# Antibody Fv design against a TusA-related sulfurtransferase

The target is a TusA-related sulfurtransferase from Bacillales: MQGARKEGNKAIIDVRERILNGEHPRNEIFDYVKEAPVGTIFEIHLPRRGQPIITGLESFGMNVIVDDMGPGHFRLTSVKLAEINASQTAESSNTKC

The starting Fv, with each chain (heavy, H:, and light, L:) numbered sequentially and target residues left unprefixed: VH: QVQLVQSGAEVKKPGASVKVSCKASGYTFTVSENHWVRQAPGQGLEWMGYIDTDDDYAEYNQKFKDRVTMTRDTSTSTVYMELSSLRSEDTAVYYCARVDYNEDLRAYWGQGTLVTVSS VL: DVVMTQSPLSLPVTLGQPASISCRSSQSLLSSNGNSYLHWFQQRPGQSPRRLIYKASNRDSGVPDRFSGSGSGTDFTLKISRVEAEDVGVYYCSQEYKLPYTFGGGTKVEIK

Predicted structure:
Amino acid sequence: MQGARKEGNKAIIDVRERILNGEHPRNEIFDYVKEAPVGTIFEIHLPRRGQPIITGLESFGMNVIVDDMGPGHFRLTSVKLAEINASQTAESSNTKC
Amino acid sequence: QVQLVQSGAEVKKPGASVKVSCKASGYTFTVSENHWVRQAPGQGLEWMGYIDTDDDYAEYNQKFKDRVTMTRDTSTSTVYMELSSLRSEDTAVYYCARVDYNEDLRAYWGQGTLVTVSS
Amino acid sequence: DVVMTQSPLSLPVTLGQPASISCRSSQSLLSSNGNSYLHWFQQRPGQSPRRLIYKASNRDSGVPDRFSGSGSGTDFTLKISRVEAEDVGVYYCSQEYKLPYTFGGGTKVEIK
């Protein structure tokens, strides 16, 4: 993914310039997270709070820490604790309504 | 399940404005992207922009940037699209759509709102 | 803007026969993650659009398996293996890689 780099088990995803240049990499971020190994730490840098991204990660069962880093800069931090496949995992909660 | 119900058809004169509403039901309304797409009679689909319902951020197709405004009212779970300085070529069905972030769920579309611009 | 070009514009098909619709984008829709952000929509007469295929080849939930998508980058195909009466409508490709999002001009599928 353009704007992503790895430091050990940490994936740093900085899309601020891409978004300011008119790209909308939301689905690309979600695909990257879904494809990453379990145990990956994500650090996502956005030019605004990006609530749709937070909501999407939470829908994957992840907790998201949001840091306001100043004007034009938000940082999301999250950890992939399990495979993301709500419809197919044998060990997932079967009680999704 | 999210359901999107739009306001009724409108007839406008050139130069007027129209404001179309899209009411959503579902517990995640305030945290989703709401998109607007229009379709002129017998024509294809045209993306107009979106609004984040949590923080009022909106992104518009440059074609409409000076004429379109998207707003939200979280107390009624409703988003609005207002198009000003109407012309006959703005005659179209206007759809609201919510993008689903989970690949196991589908995008939700409103029923469409016909806006007719005629002298 | 990314221009999406569909062919054919009109597709009369005999019931039970296959149909194939082409879509070409003016710019690559392929991410370095291997996904192409190209989607297919169906619009039945008098109805709102419905997404059938996302990311070139993935069927949405509830979409019959007679619908399949293929392609990558700039060239994409939607196939219906056996056309049924309920498949009548207009089919659109769409890209969601670069703003503004754009649609193809549509392909009208009819039973002849």

All structures and binding effects here come from computational prediction, not laboratory measurement.

## The CDR3 loops and CDR-L1

Round 1 makes H:Asp52→Leu + H:Asn102→Ile + H:Glu103→Asn + L:Lys98→Arg. H:Asp52 forms a salt bridge with Arg48 and rests on Pro52, H:Asn102 has no steady partner, H:Glu103 grazes Lys34, and L:Lys98 grazes Gly22. The set is predicted to enhance affinity over the start and becomes the baseline.

The pose shifts. H:Leu52 lies against Thr55, while H:Ile102 meets Phe60 and Asn85 and makes a backbone hydrogen bond to Lys34. L:Arg98 bonds to the Asn21 backbone and covers Gly22 and Glu23, and H:Asn103 stays free. Added nonpolar contact may help, but no swap is isolated.

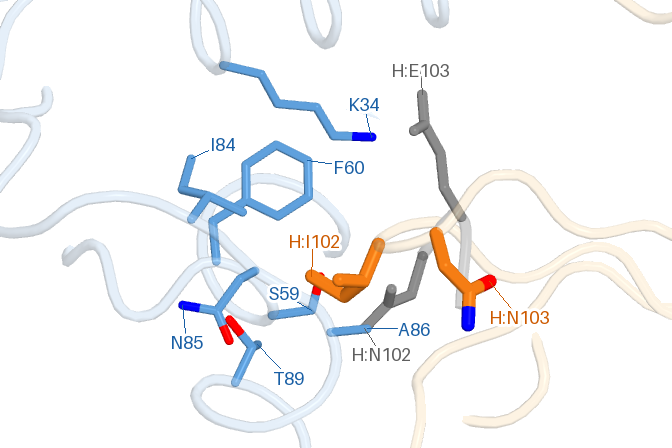
H:Asn102→Ile + H:Glu103→Asn near Lys34, Phe60 and Asn85, with old side chains gray, new ones orange and target residues blue. Each close-up shows one of several predicted models, with close polar atoms joined by dashes; a bond that most other predictions lack is treated as absent in the text.

Round 2 tries H:Asn103→Phe + L:Tyr37→Asn. H:Asn103 has no steady contact, whereas L:Tyr37 sits on Asn27 and Glu28 and hydrogen-bonds to Asp31. The pair leaves the predicted hold far looser than the baseline's and is dropped. No reliable pose emerges. Asparagine probably cannot match the tyrosine's reach, though the bulky phenylalanine could also be responsible.

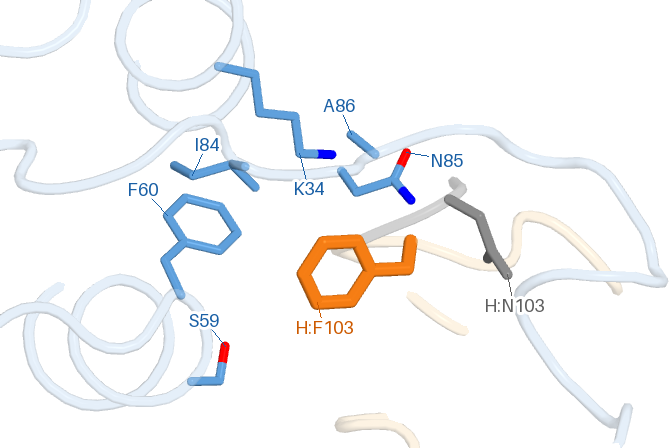
H:Asn103→Phe near Lys34, Phe60 and Asn85.

Round 3 tests L:Asn33→Met + L:Tyr37→His. L:Asn33 only brushes Met1, Glu28 and Asp31, and L:Tyr37 again holds Asn27, Glu28 and Asp31. Modelled binding is impaired, so the baseline stays. L:Met33 settles against Met1, Glu28, Asp31 and Tyr32, but L:His37 keeps only Asn27. The shorter ring's loss of the Asp31 hydrogen bond plausibly outweighs the new packing.

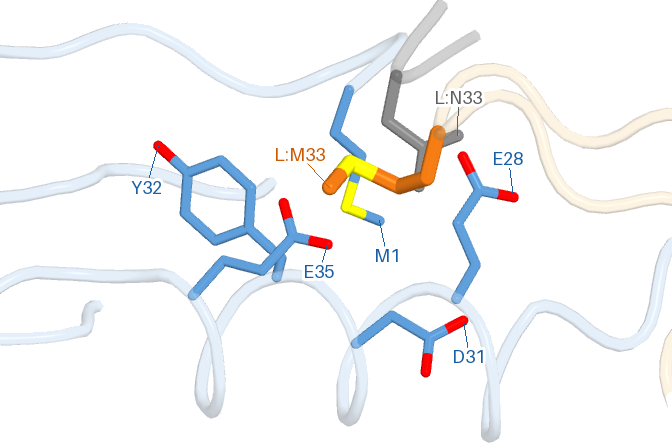
L:Asn33→Met among Met1, Glu28, Asp31 and Tyr32.

Round 4 restores starting residues with H:Ile102→Asn + L:Arg98→Lys. The isoleucine touches Lys34, Phe60 and Asn85, and the arginine spans Asn21 to Glu23. Against the baseline, predicted binding is about equivalent, and neither swap is kept. H:Asn102 finds the Ser59 backbone, and L:Lys98 touches Glu23. This suggests that round 1 owes more to the changes at H:52 or H:103.

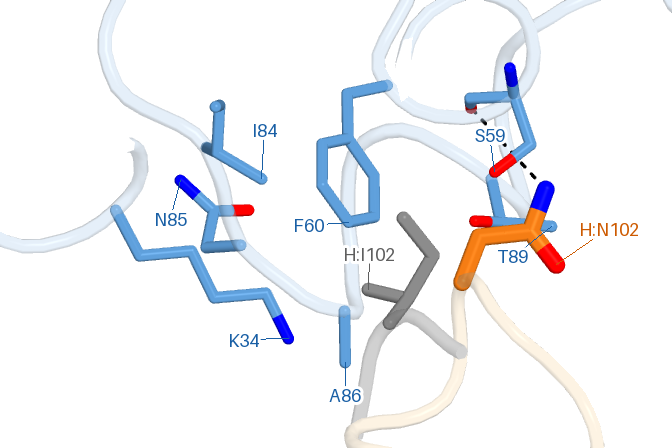
H:Ile102→Asn near Lys34, Ser59 and Phe60.

## Around Asn21, His24 and Glu28

Round 5 makes L:Ser31→Asp + L:Arg98→His. The serine touches and hydrogen-bonds to Glu28, while the arginine lies along Asn21 to Glu23. The pair is predicted to reduce affinity sharply from the baseline and is discarded. The model cannot place the complex with confidence. Repulsion between L:Asp31 and Glu28 is a likely cause, although the histidine is not tested separately.

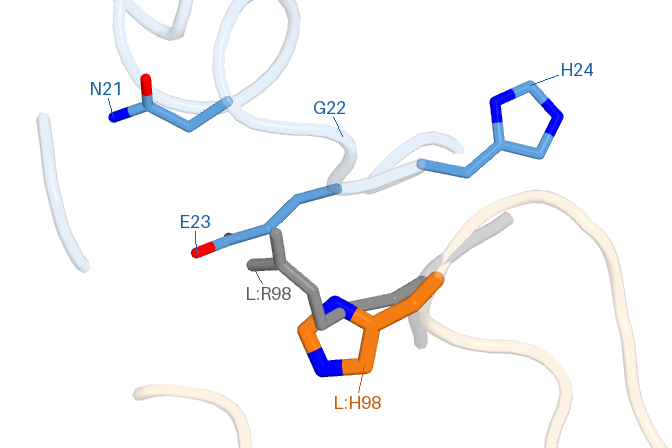
L:Arg98→His beside Asn21, Gly22, Glu23 and His24.

Round 6 combines H:Leu52→Ser + L:Tyr37→Phe + L:Arg98→Tyr + L:Leu99→Phe. The first three residues contact Thr55, the Asn27–Asp31 stretch and Asn21–Glu23, respectively. L:Leu99 rests on His24 and pairs its backbone with that of Gly22. The computed hold is much looser, and the baseline stands. With no dependable pose, the cause is uncertain: the set removes nonpolar bulk at H:52, deletes the hydroxyl that serves Asp31, and may crowd the His24 loop with rings.

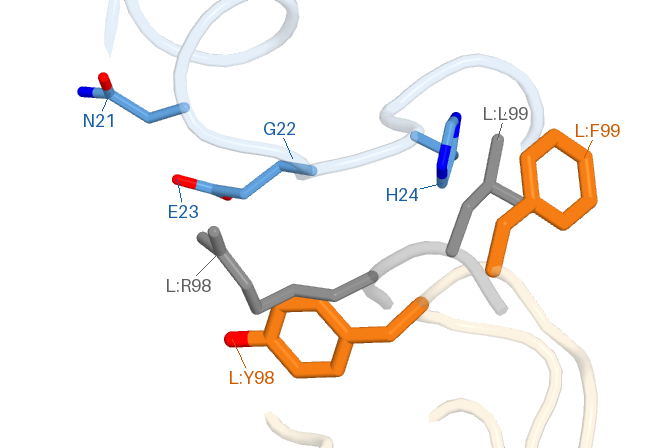
L:Arg98→Tyr + L:Leu99→Phe along Asn21 to His24.

## The heavy chain at Gln51 and Arg26

Round 7 tries H:Tyr57→Asn + H:Asn103→Val. The tyrosine covers Gln51 and Pro52, and the asparagine has no regular partner. The variant's predicted binding is impaired, and it is set aside. H:Asn57 retains Gln51 but loses Pro52, while H:Val103 only skims Ala86, Thr89 and Ala90. L:Tyr97 also lets go of Glu23. Aromatic rings pack well on proline, so that lost contact may matter.

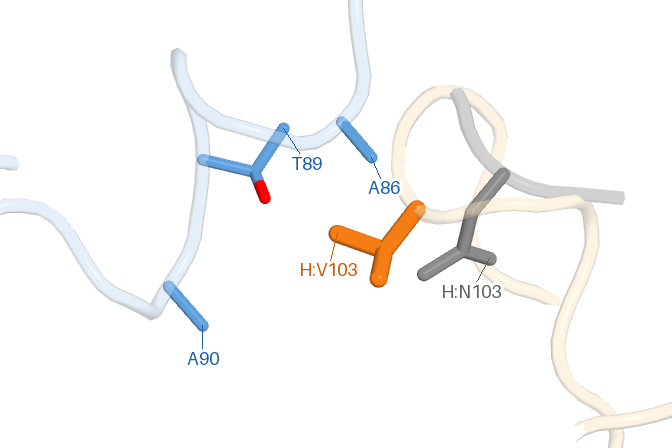
H:Asn103→Val near Ala86, Thr89 and Ala90.

Round 8 tests H:Glu33→Gln + H:Tyr50→Ile. The glutamate forms a salt bridge with Arg26, and the tyrosine hydrogen-bonds to His24 and Arg26. The prediction is far worse than the baseline, which is retained. No trustworthy pose results. Removing both a charge and a hydroxyl probably leaves this polar patch short of partners.

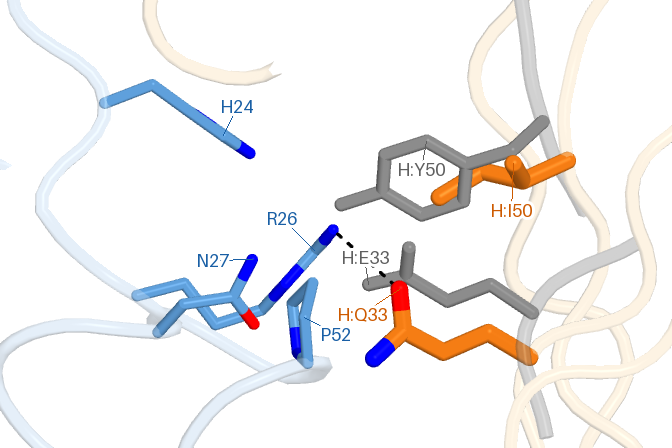
H:Glu33→Gln + H:Tyr50→Ile near His24 and Arg26.

## CDR-L3 and CDR-H2

Round 9 makes H:Phe29→Asp + L:Tyr97→Lys. H:Phe29 has no steady target contact. L:Tyr97 hydrogen-bonds to Arg18 and Glu23, leans on Glu23, and shares a backbone bond with His24. The pair is predicted to enhance affinity, and both swaps join the baseline.

L:Lys97 keeps the backbone bond and forms a salt bridge with Glu23, though it also sits near the like-charged Arg18. H:Asp29 has no lasting contact, making the new charge pair the likelier explanation.

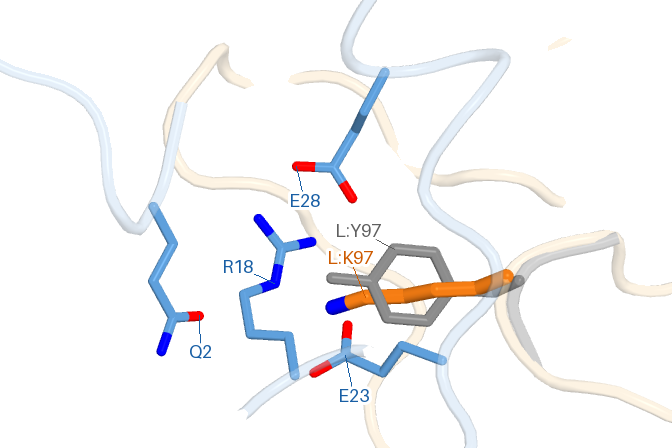
L:Tyr97→Lys near Arg18 and Glu23.

Round 10 tries H:Asp55→Ala + L:Tyr101→Phe. The aspartate lies against Gln51, while the tyrosine rests on His24 and hydrogen-bonds to Arg26. Together the swaps leave the modelled hold tighter, and both are carried forward.

The pose shifts again. H:Ala55 still touches Gln51, and L:Phe101 lies against both His24 and Arg26. Each swap removes a polar group, which may lower the cost of shedding water on binding, but their shares cannot be separated.

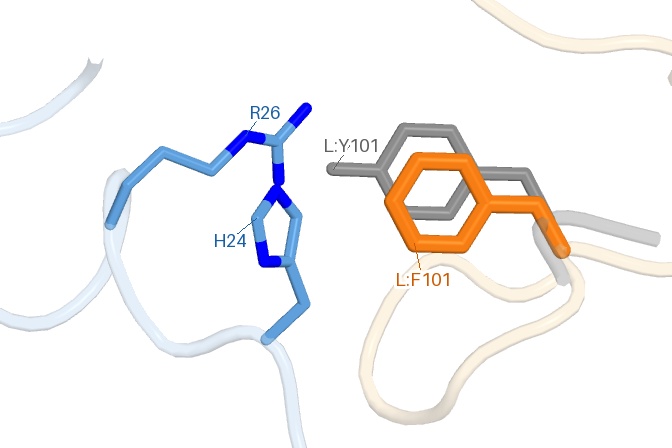
L:Tyr101→Phe beside His24 and Arg26.

Round 11 tests H:Leu52→Phe + L:Asn35→Thr. The leucine now covers Gln51, Pro52 and Thr55, and the asparagine hydrogen-bonds to Asp31. Predicted binding is impaired, so neither is adopted. H:Phe52 reaches the same residues as leucine, but L:Thr35 loses steady contact, and the bond from L:Glu96 to Asn27 disappears. The missing hydrogen bonds look a likelier cause than the larger ring.

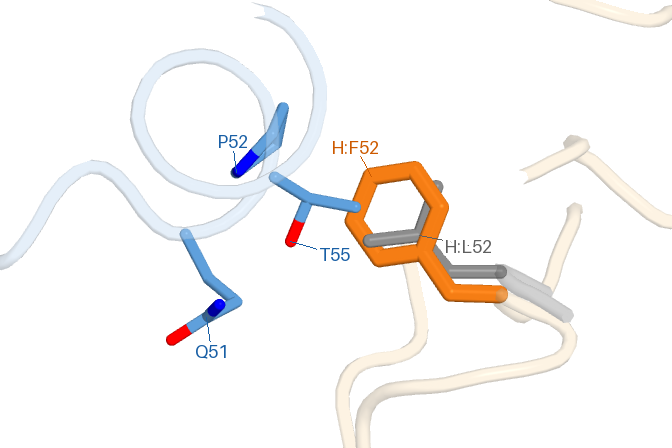
H:Leu52→Phe against Gln51, Pro52 and Thr55.

## Arg26 and the flanking loops

Round 12 makes H:Glu33→Asp + H:Asp100→Glu. H:Glu33 pairs with Arg26, and H:Asp100 has no steady contact. The computed result is about equivalent to the baseline, which is kept. H:Asp33 preserves the salt bridge, and H:Glu100 stays free. H:Tyr50 and H:Tyr101 gain hydrogen bonds to Arg26 as L:Phe101 loses touch with it. Alongside round 8, this suggests that charge matters more than length at H:33.

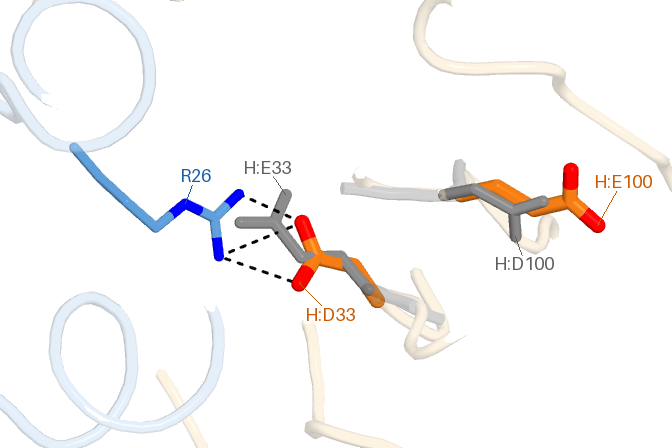
H:Glu33→Asp + H:Asp100→Glu with Arg26.

Round 13 tries H:Asp29→Phe + L:Arg98→Asn. The aspartate has no regular partner, and the arginine contacts Asn21, Gly22 and Glu23. The pair is predicted to roughly preserve affinity, and the baseline is unchanged. H:Phe29 makes no steady contact, and L:Asn98 touches only Glu23. The arginine's extra reach again seems dispensable, and the result supports L:Lys97 as the main contributor in round 9.

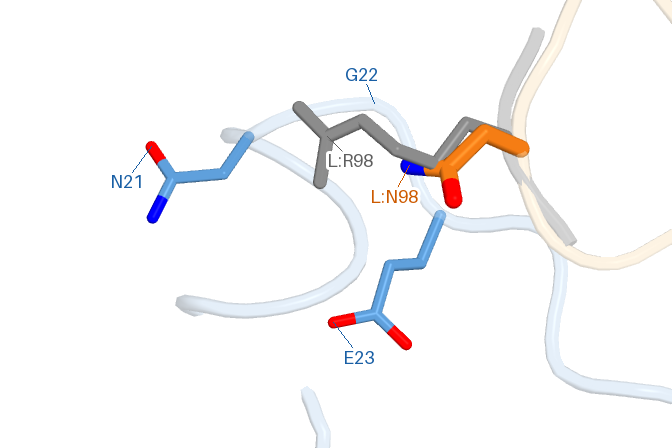
L:Arg98→Asn beside Asn21, Gly22 and Glu23.

Round 14 tests H:Ile102→Pro + L:Glu96→Thr. The isoleucine rests on Phe60, while the glutamate forms a salt bridge with Arg26 and hydrogen-bonds to Asn27. The expected hold is looser, and the pair is dropped.

In a shifted pose, H:Pro102 still meets Phe60, but L:Thr96 merely grazes His24, and H:Tyr101 loses its backbone bond to Lys34. Losing an acid at Arg26 probably hurts, and proline may also constrain CDR-H3 unfavorably.

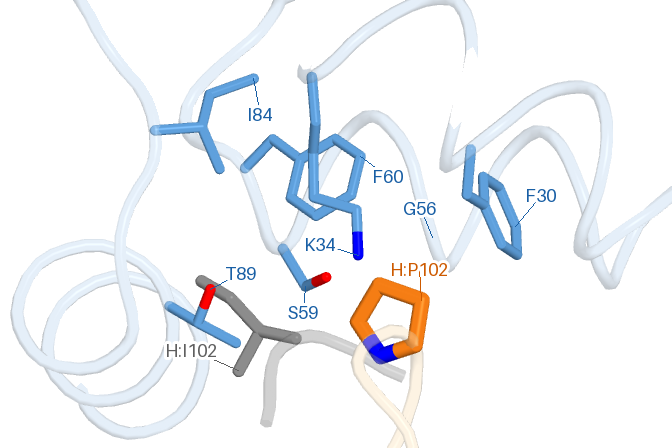
H:Ile102→Pro near Lys34, Ser59 and Phe60.

Round 15 combines H:Asp29→Arg + H:Leu52→Asn + H:Tyr57→Phe + L:Asn33→Asp. H:Asp29 has no steady contact, H:Leu52 and H:Tyr57 share Gln51 and Pro52, and the leucine also reaches Thr55. L:Asn33 brushes Met1, Glu28 and Asp31. Modelled binding is severely impaired, so the baseline stays. No convincing pose is found. A polar residue at H:52 and an acid beside Glu28 and Asp31 are both plausible causes.

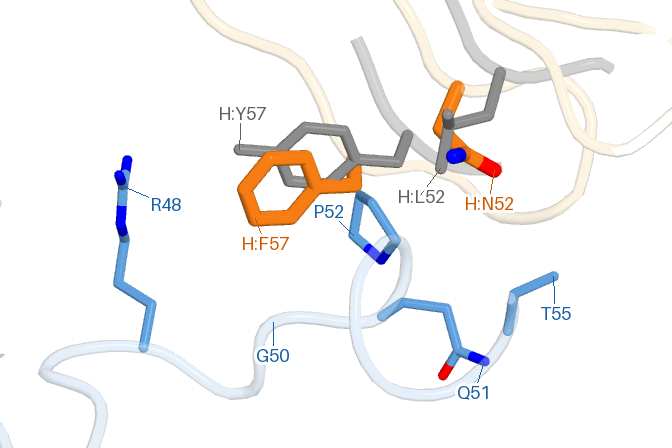
H:Leu52→Asn + H:Tyr57→Phe near Gln51, Pro52 and Thr55.

## The resulting design

The best design is the round 10 baseline, carrying H:Phe29→Asp + H:Asp52→Leu + H:Asp55→Ala + H:Asn102→Ile + H:Glu103→Asn + L:Tyr97→Lys + L:Lys98→Arg + L:Tyr101→Phe. It has a confidently modelled interface and is predicted to bind far better than the start.

Its sequence: VH: QVQLVQSGAEVKKPGASVKVSCKASGYTDTVSENHWVRQAPGQGLEWMGYILTDADYAEYNQKFKDRVTMTRDTSTSTVYMELSSLRSEDTAVYYCARVDYINDLRAYWGQGTLVTVSS VL: DVVMTQSPLSLPVTLGQPASISCRSSQSLLSSNGNSYLHWFQQRPGQSPRRLIYKASNRDSGVPDRFSGSGSGTDFTLKISRVEAEDVGVYYCSQEKRLPFTFGGGTKVEIK

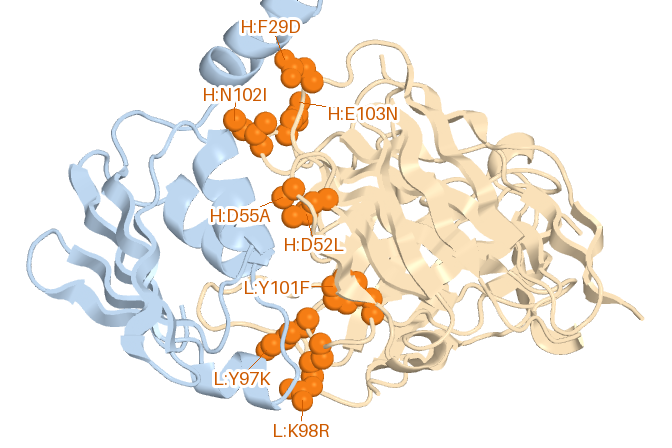
The whole final complex, with the target pale blue, the binder pale orange and side chains that differ from the start as orange spheres.

## What this target wants

Every round changes several residues, so preferences at single positions are inferences. Around Arg26, the predictions favor acids at L:96 and H:33, where glutamate or aspartate serves. The neighboring His24 loop suits H:Tyr50, L:Leu99 and L:Phe101, backbone pairing with CDR-L3, and a lysine at L:97 for Glu23.

At the acidic Glu28 and Asp31 face, they favor keeping hydrogen-bond donors, especially L:Tyr37 and L:Asn35, with L:Ser31 beside Glu28 and L:Lys55 paired to Asp31. The helix bearing Gln51, Pro52 and Thr55 appears to prefer nonpolar cover from H:Leu52, H:Ala55 and the ring of H:Tyr57. H:Tyr101 and H:Ile102 extend that cover to Phe30, Gly56 and Phe60.

There seems to be latitude at H:29 (phenylalanine or aspartate), H:102 (isoleucine or asparagine) and L:98 (arginine, lysine or asparagine). The predictions argue against adding acids to CDR-L1, replacing L:Tyr37, putting small polar residues at H:52, or neutralizing the acids that meet Arg26.